Designing a minibinder against Schistosoma japonicum thioredoxin

The target, thioredoxin from Schistosoma japonicum: MNNLYYLRSNDELKALIKDETTLIIVDFFAMWCSPCRMIAPKFEELSKKYPAIFVKIDVDEFKVNKSETIETALQYDIEAVPTYVAIKGGQIVDVIVGASIENVEDMIKRWI

The starting binder, a helical design of 80 residues: NRFEKAKRFVSNIFYQEMGYLLELGEENGVDVKKTVAEEIDEFKRLIAEAEAKQSIDDLVDIFEAGVKFGRALAAEILAQ

Predicted starting complex, target first:
């Protein structure tokens, strides 16, 4: 079973979060980002290990309209890639900036 | 301070991507320093204009232009 989802719009992310009580881990990345590419397989392995919802958002491809990437960055206070955001009960509960799979796994353990 | 947060996001992502393009050029034996420097100069000019107007719409346009530039230059480098 695949718990890893690629979302292309902020509306999709908001809809996923609405009424969801399961921990959601959002990976904001870009394809040109070498640390992002190196950690991506490890993030996928975590999605098979923990009963959380894993989401990937490509900051360059987040284009249903021009403003959505900026609106998402403002809503989640994202300033760099990769950034990992933990959401539980509709609230941001934690953020990891940078490509440390150990820190991401520790975050998952804290909130699962 | 909505504009300043948006400006920080756009600027940080832009400079991360410019660093990537410089590294990609070096790894592939393609000198892109002048091309990247010219894009940085244009980026700074556009950011100053957006800042004077406090225009988030301008920041959106700047972000999209940066994405287009990065894709085109990366493709050019890899085609060598």
């Amino acid at each position: 079973m695949n718990n890893l989802y690629y979302l292309r719009s902020n509306d999709e992310l908001k809809a996923l979060i609405k009424d969801e009580t399961t921990l959601i881990i959002v990976d904001f990345f870009a394809m040109w980002c070498s640390p992002c590419r190196m950690i991506a397989p490890k993030f996928e392995e975590l999605s098979k290990k923990y009963p959380a919802i894993f989401v990937k958002i490509d900051v360059d491809e987040f284009k249903v309209n021009k403003s959505e990437t900026i609106e998402t960055a403002l809503q989640y206070d994202i300033e760099a890639v990769p950034t990992y955001v933990a959401i539980k009960g509709g609230q941001i509960v934690d953020v990891i900036v940078g490509a440390s799979i150990e820190n991401v796994e520790d975050m998952i353990k804290r909130w699962i | 301070n909505r504009f300043e947060k948006a400006k920080r996001f756009v600027s940080n992502i832009f400079y991360q991507e410019m660093g990537y393009l410089l590294e990609l050029g070096e790894e592939n034996g393609v000198d892109v320093k002048k091309t990247v420097a010219e894009e940085i100069d244009e980026f700074k000019r556009l950011i100053a204009e957006a800042e004077a107007k406090q225009s988030i719409d301008d920041l959106v346009d700047i972000f999209e232009a940066g994405v287009k530039f990065g894709r085109a230059l990366a493709a050019e480098i890899l085609a060598q």

The site combined a helical stretch of the target, including T69, I70, A73 and L74, with loops bearing W32, D60, E61, K66 and I78 through V81. The binder met it with helices 1 and 3. All structures and changes in binding were computed, and none was measured in the lab. Each mutant was compared with the incumbent, the best design up to that point.

The predicted effect of F63V on binding was unfavorable. In helix 3, the binder's F63 had rested against target T69, and with valine the complex could not be modelled reliably. The shorter side chain probably could not span the gap.

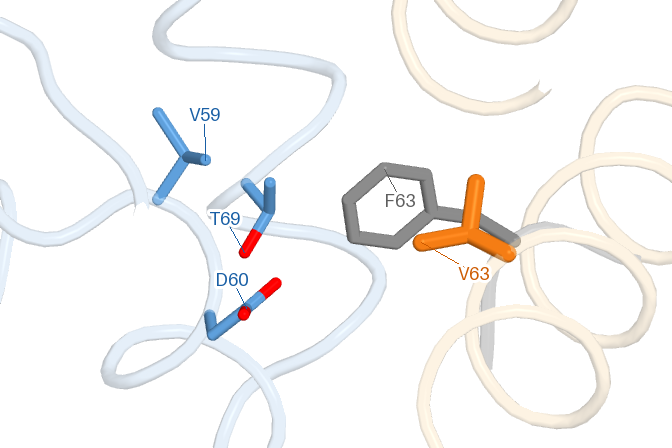
F63V near target V59, D60 and T69, with the old side chain gray, the new one orange and target residues blue. Each close-up shows one of several predicted models, with close polar atoms joined by dashes; the description keeps to bonds found in a majority of the models.

As a result of Q16H, predicted affinity decreased. The binder's Q16, in helix 1, had lain against target W32 and hydrogen-bonded to the backbone of V81. Histidine left the binding mode uncertain, perhaps because a rigid ring could not place its polar atoms as glutamine did.

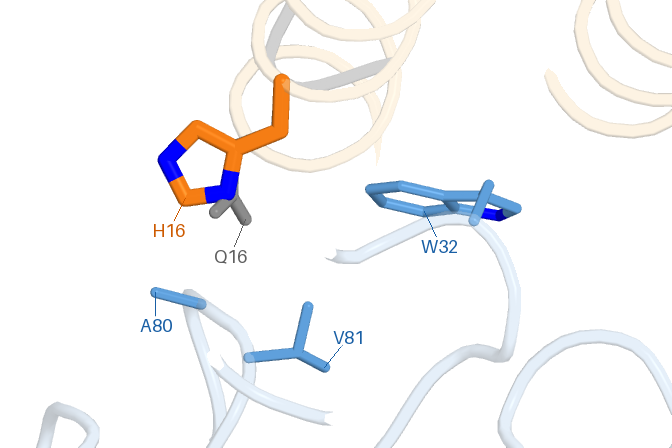
Q16H near target W32, A80 and V81.

For binding, the helix 1 edits R2T, F9I and Y20M were together predicted to be detrimental, and no dependable complex emerged. Binder R2 had only grazed target L74, but F9 had nestled among T69, I70, A73 and I78, and Y20 had touched W32. Removing the aromatic rings was a plausible cause, though no edit was isolated.

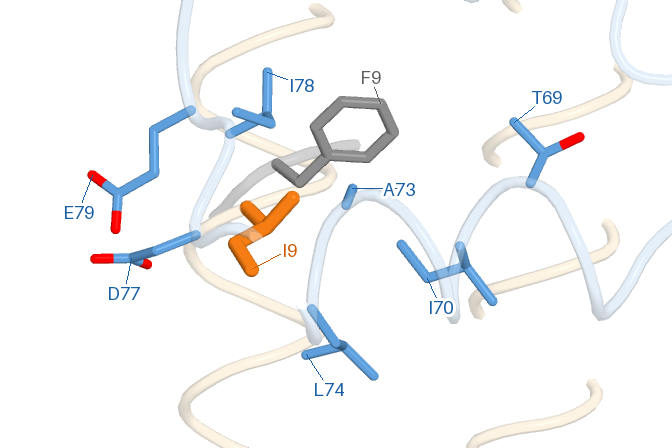
F9I among target T69, I70, A73 and I78.

The combination K5V, Q16R and R71K had an unfavorable computed effect. It altered the binder residues that met target L74, W32 and V81, and the one that formed a salt bridge with E61. The mutant could not be placed with confidence, so the responsible edit remained unknown.

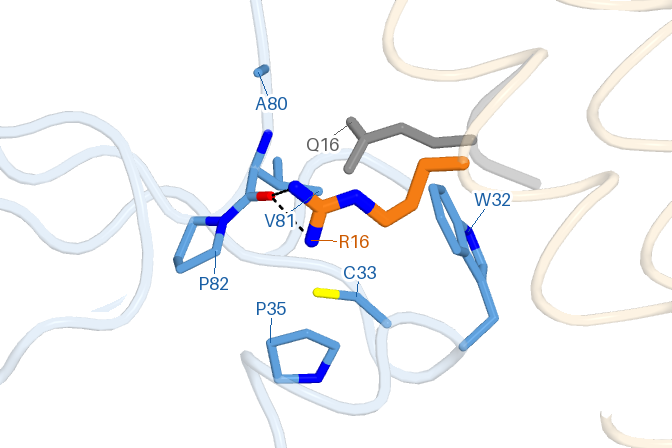
Q16R near target W32, A80 and V81.

With E17R, predicted affinity increased greatly. The binder's E17, in helix 1, had touched target W32 while holding a negative charge close to D60. Arginine kept the W32 contact and formed a salt bridge with D60, and binder V10 also came against target I70. Turning repulsion into attraction was the likeliest explanation. This mutant became the incumbent.

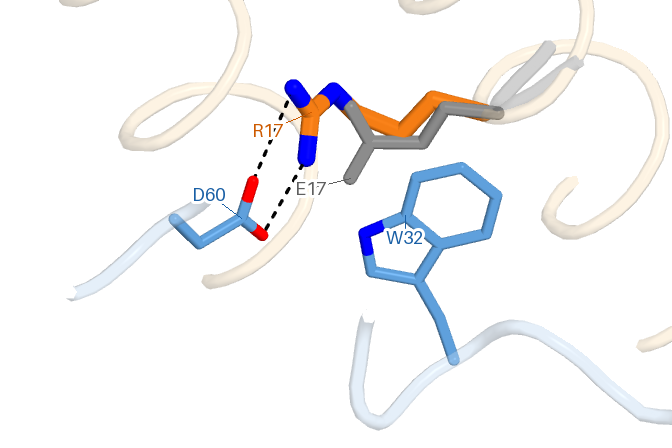
E17R beside target W32 and D60.

For binding, V67K was predicted to be neutral. The binder's V67, in helix 3, had leaned on target D60. Lysine kept that contact and added a hydrogen bond to the D60 backbone, while binder V10 lost I70. The new bond brought no clear benefit, and the edit was not kept.

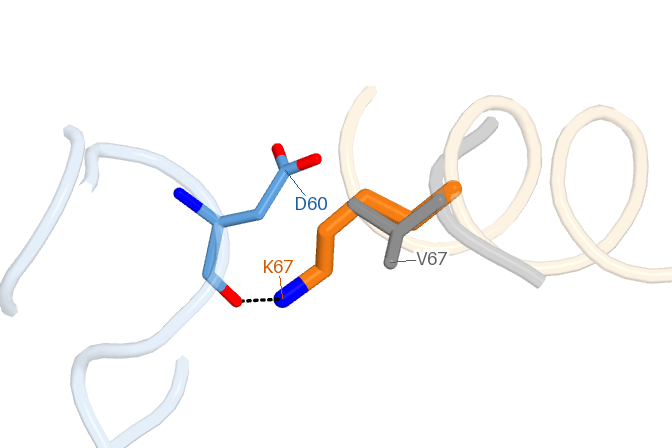
V67K beside target D60.

The modelled effect of R8W was unfavorable. Tryptophan still touched target E79 from helix 1 but could not make arginine's salt bridge, and the binder's V10 contact disappeared. This acidic residue appeared to prefer a complementary charge to a large neutral ring.

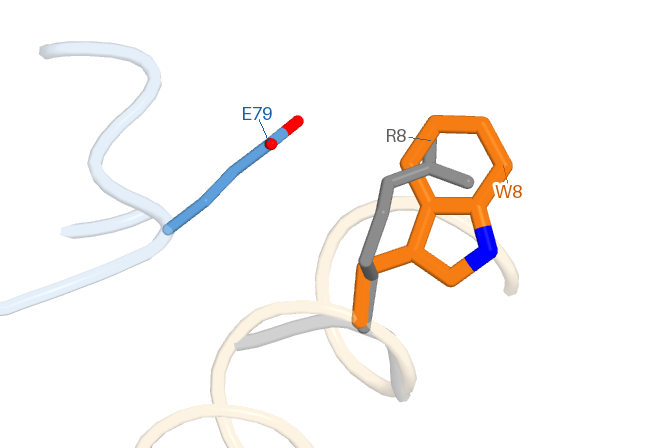
R8W beside target E79.

As a result of Q16R, E64Q and R71T, expected affinity fell. Binder R16 preserved the W32 contact and the bond to V81, although I13 lost target A80. In helix 3, Q64 drew away from target K66, and T71 gave up the salt bridge with E61. Any of these changes could have contributed.

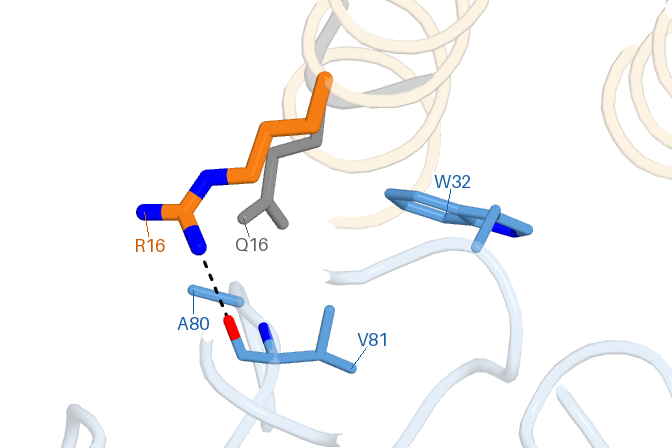
Q16R near target W32, A80 and V81.

F63Y was computed to be neutral for binding. The ring stayed against target T69, and the added hydroxyl allowed hydrogen bonds to D60 and the V59 backbone, while binder A6 lost target L74. Tolerance of tyrosine but not valine suggested that the position needed a large ring. The incumbent stood.

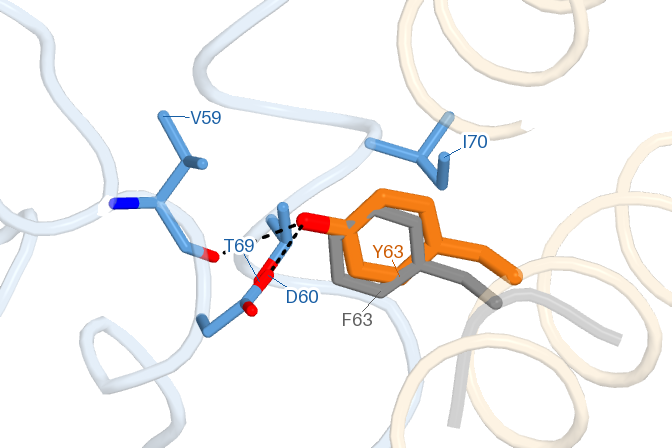
F63Y among target V59, D60, T69 and I70.

Together, A6G, V60L and R71Q had no clear predicted effect and were not retained. Glycine in helix 1 loosened the contact with target L74, while leucine in helix 3 met K66, S67 and I70 as valine had. Target I70 gained binder I56 and lost V10. Glutamine abandoned target E61, suggesting that this salt bridge was dispensable, unless another edit compensated.

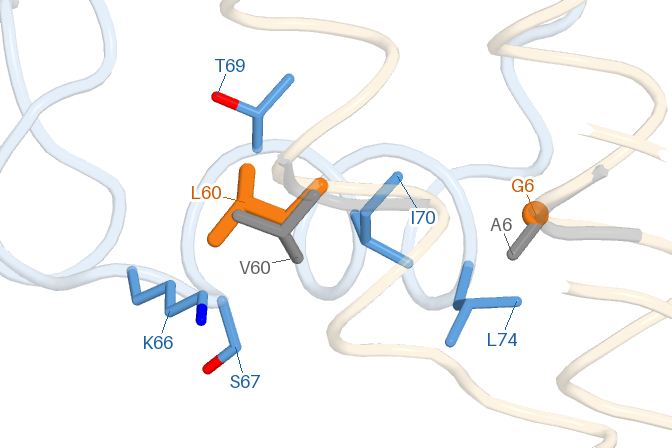
V60L and A6G near target K66, S67, I70 and L74.

With K5Y, N12W and Y20M, predicted affinity dropped sharply, and the model found no trustworthy arrangement. Binder K5 had only skimmed the target by this point, but N12 had hydrogen-bonded to the E79 backbone and Y20 had met W32. Bulky tryptophan may have disrupted the close approach to the backbone, but its share could not be separated.

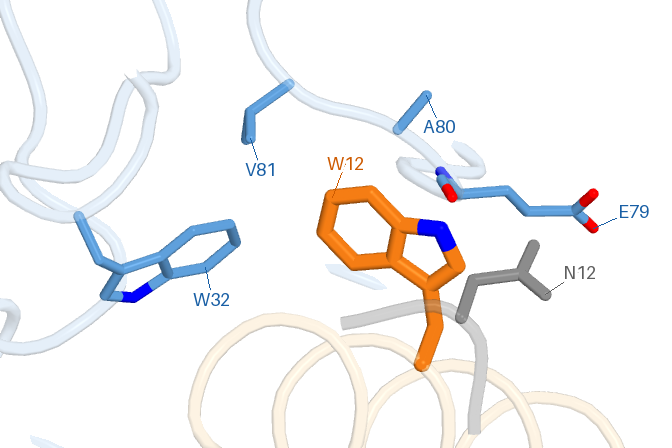
N12W near target W32, E79, A80 and V81.

For binding, N28K was expected to be neutral. Neither side chain at this helix 1 position made lasting contact with the target, so the added charge had no evident partner. It was not carried forward.

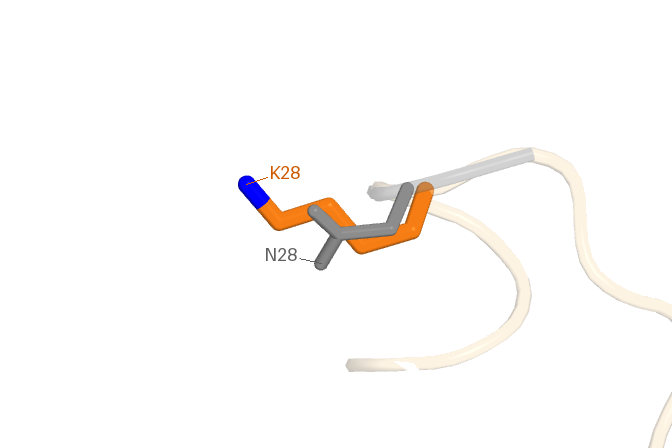
N28K, with no target residue close enough to be drawn.

The predicted effect of Q16V was strongly unfavorable. Valine touched target W32 and C33 but could not hydrogen-bond to V81, and binder I13 lost A80. Nonpolar contact was apparently a poor substitute for the backbone bond.

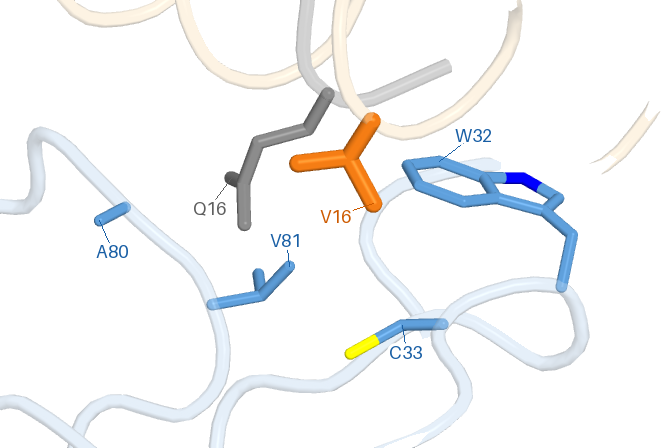
Q16V near target W32, C33, A80 and V81.

After A74E, predicted affinity held. This helix 3 position had no stable contact with the target before or after. A salt bridge appeared elsewhere, between binder E64 and target K63, without a clear gain, and the incumbent remained.

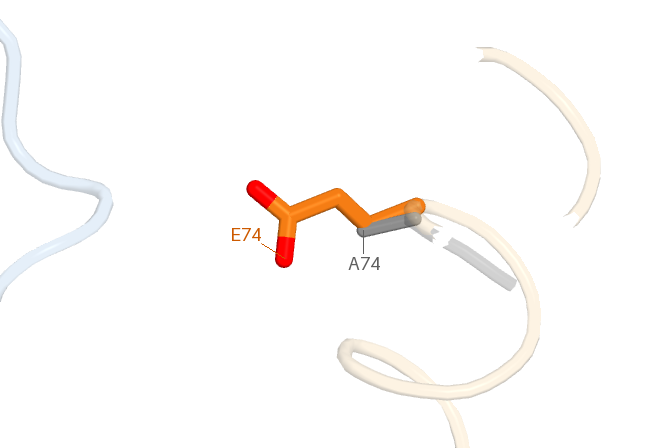
A74E, with no target residue near enough to be shown.

For binding, Q16Y was predicted to be highly detrimental. Tyrosine met target W32 but made no bond to V81. Binder V10, I13 and R17 also lost their hold on I70, A80 and W32, respectively, suggesting that the bulky ring disturbed the seating of helix 1.

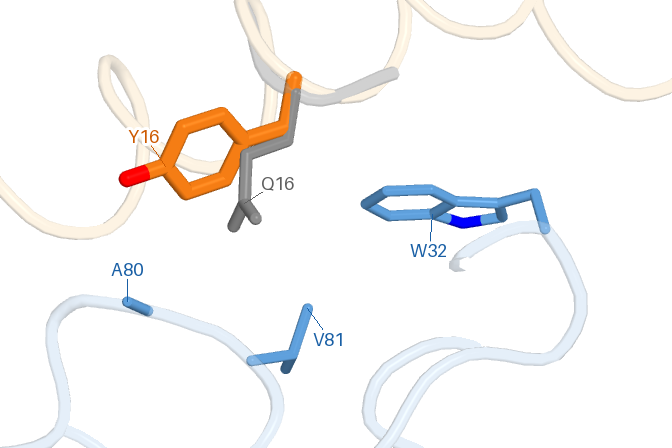
Q16Y near target W32, A80 and V81.

The computed effect of R2Y, Q16E and Y20F was unfavorable. Binder R2 had formed a salt bridge with target E71 in the incumbent, whereas tyrosine merely brushed I70, which V10 no longer met. E16 and F20 both still touched W32, but the V81 bond was gone. Charged glutamate cannot donate a hydrogen bond as glutamine can, which fitted the earlier results without proving this edit responsible.

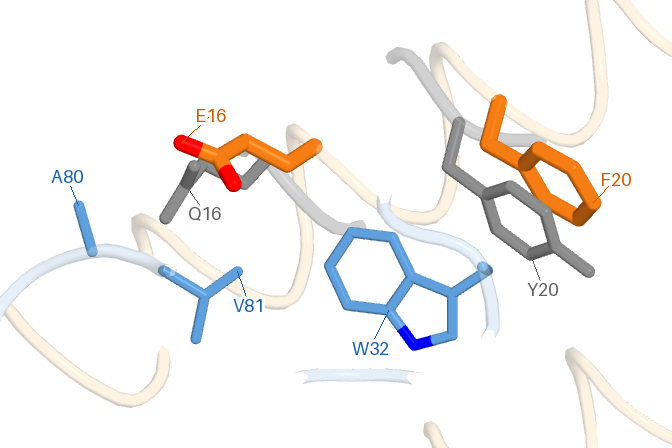
Q16E and Y20F near target W32, A80 and V81.

As a result of V67N, predicted affinity decreased. Asparagine still lay against target D60, and binder D61 even gained a salt bridge with target K66. The contacts did not explain the decline.

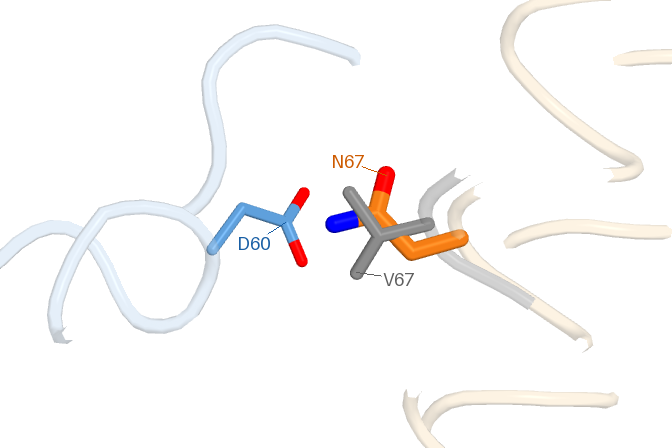
V67N beside target D60.

For binding, A52K, F63Y and V67K together were predicted to be highly beneficial. Binder Y63 hydrogen-bonded to target D60 and lay against T69 and I70, while K67 bonded to the D60 backbone. K52, in helix 2, stayed clear of the target, as alanine had. Binder D61 paired with target K66, while binder R2 and V10 lost their contacts with E71 and I70. F63Y and V67K had each been neutral alone, so they may have cooperated around D60, but A52K was never tested separately and could also have mattered. This mutant became the incumbent.

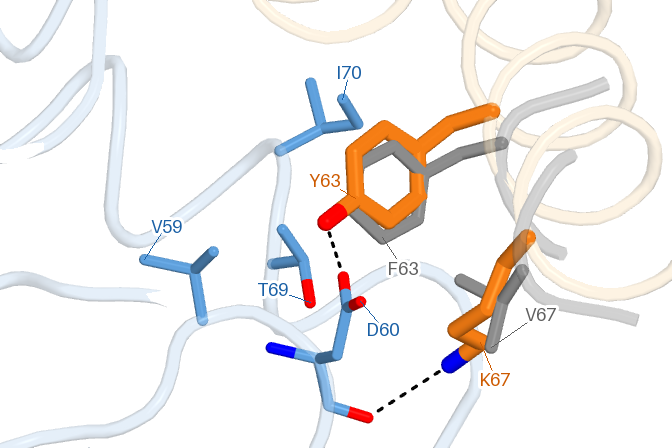
F63Y and V67K near target V59, D60, T69 and I70.

The best design overall carried E17R, A52K, F63Y and V67K. Its interface was modelled with confidence, and its predicted binding was far better than that of the start.

Its sequence: NRFEKAKRFVSNIFYQRMGYLLELGEENGVDVKKTVAEEIDEFKRLIAEAEKKQSIDDLVDIYEAGKKFGRALAAEILAQ

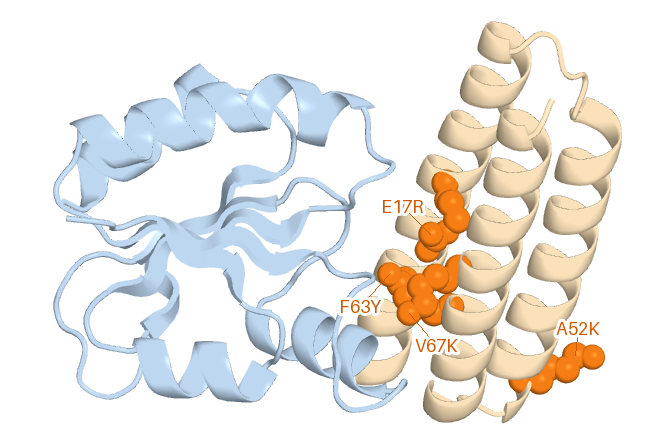
The final complex, with the target pale blue, the binder pale orange and side chains that differ from the start as orange spheres.

The predictions favored a binder that complemented the target's acidic loops. Arginine at binder position 17, facing target D60, gave the clearest single gain, and arginine at 8 suited E79. They also favored glutamine at 16, reaching past target W32 to the V81 backbone, and an aromatic ring at 63 against T69. Tyrosine at 63 and lysine at 67, both bonded to D60, were favored only in combination and alongside lysine at 52.

Binder F9 in the patch around target I70, N12 at the E79 backbone, I13 and Y20 against W32, and V60 against I70 completed the core of the modelled interface, though none was tested alone. The predictions argued against an acid at binder position 17, tryptophan at 8, histidine, valine or tyrosine at 16, valine at 63 and asparagine at 67. Charges added singly at 28 and 74, away from the target, offered no predicted advantage.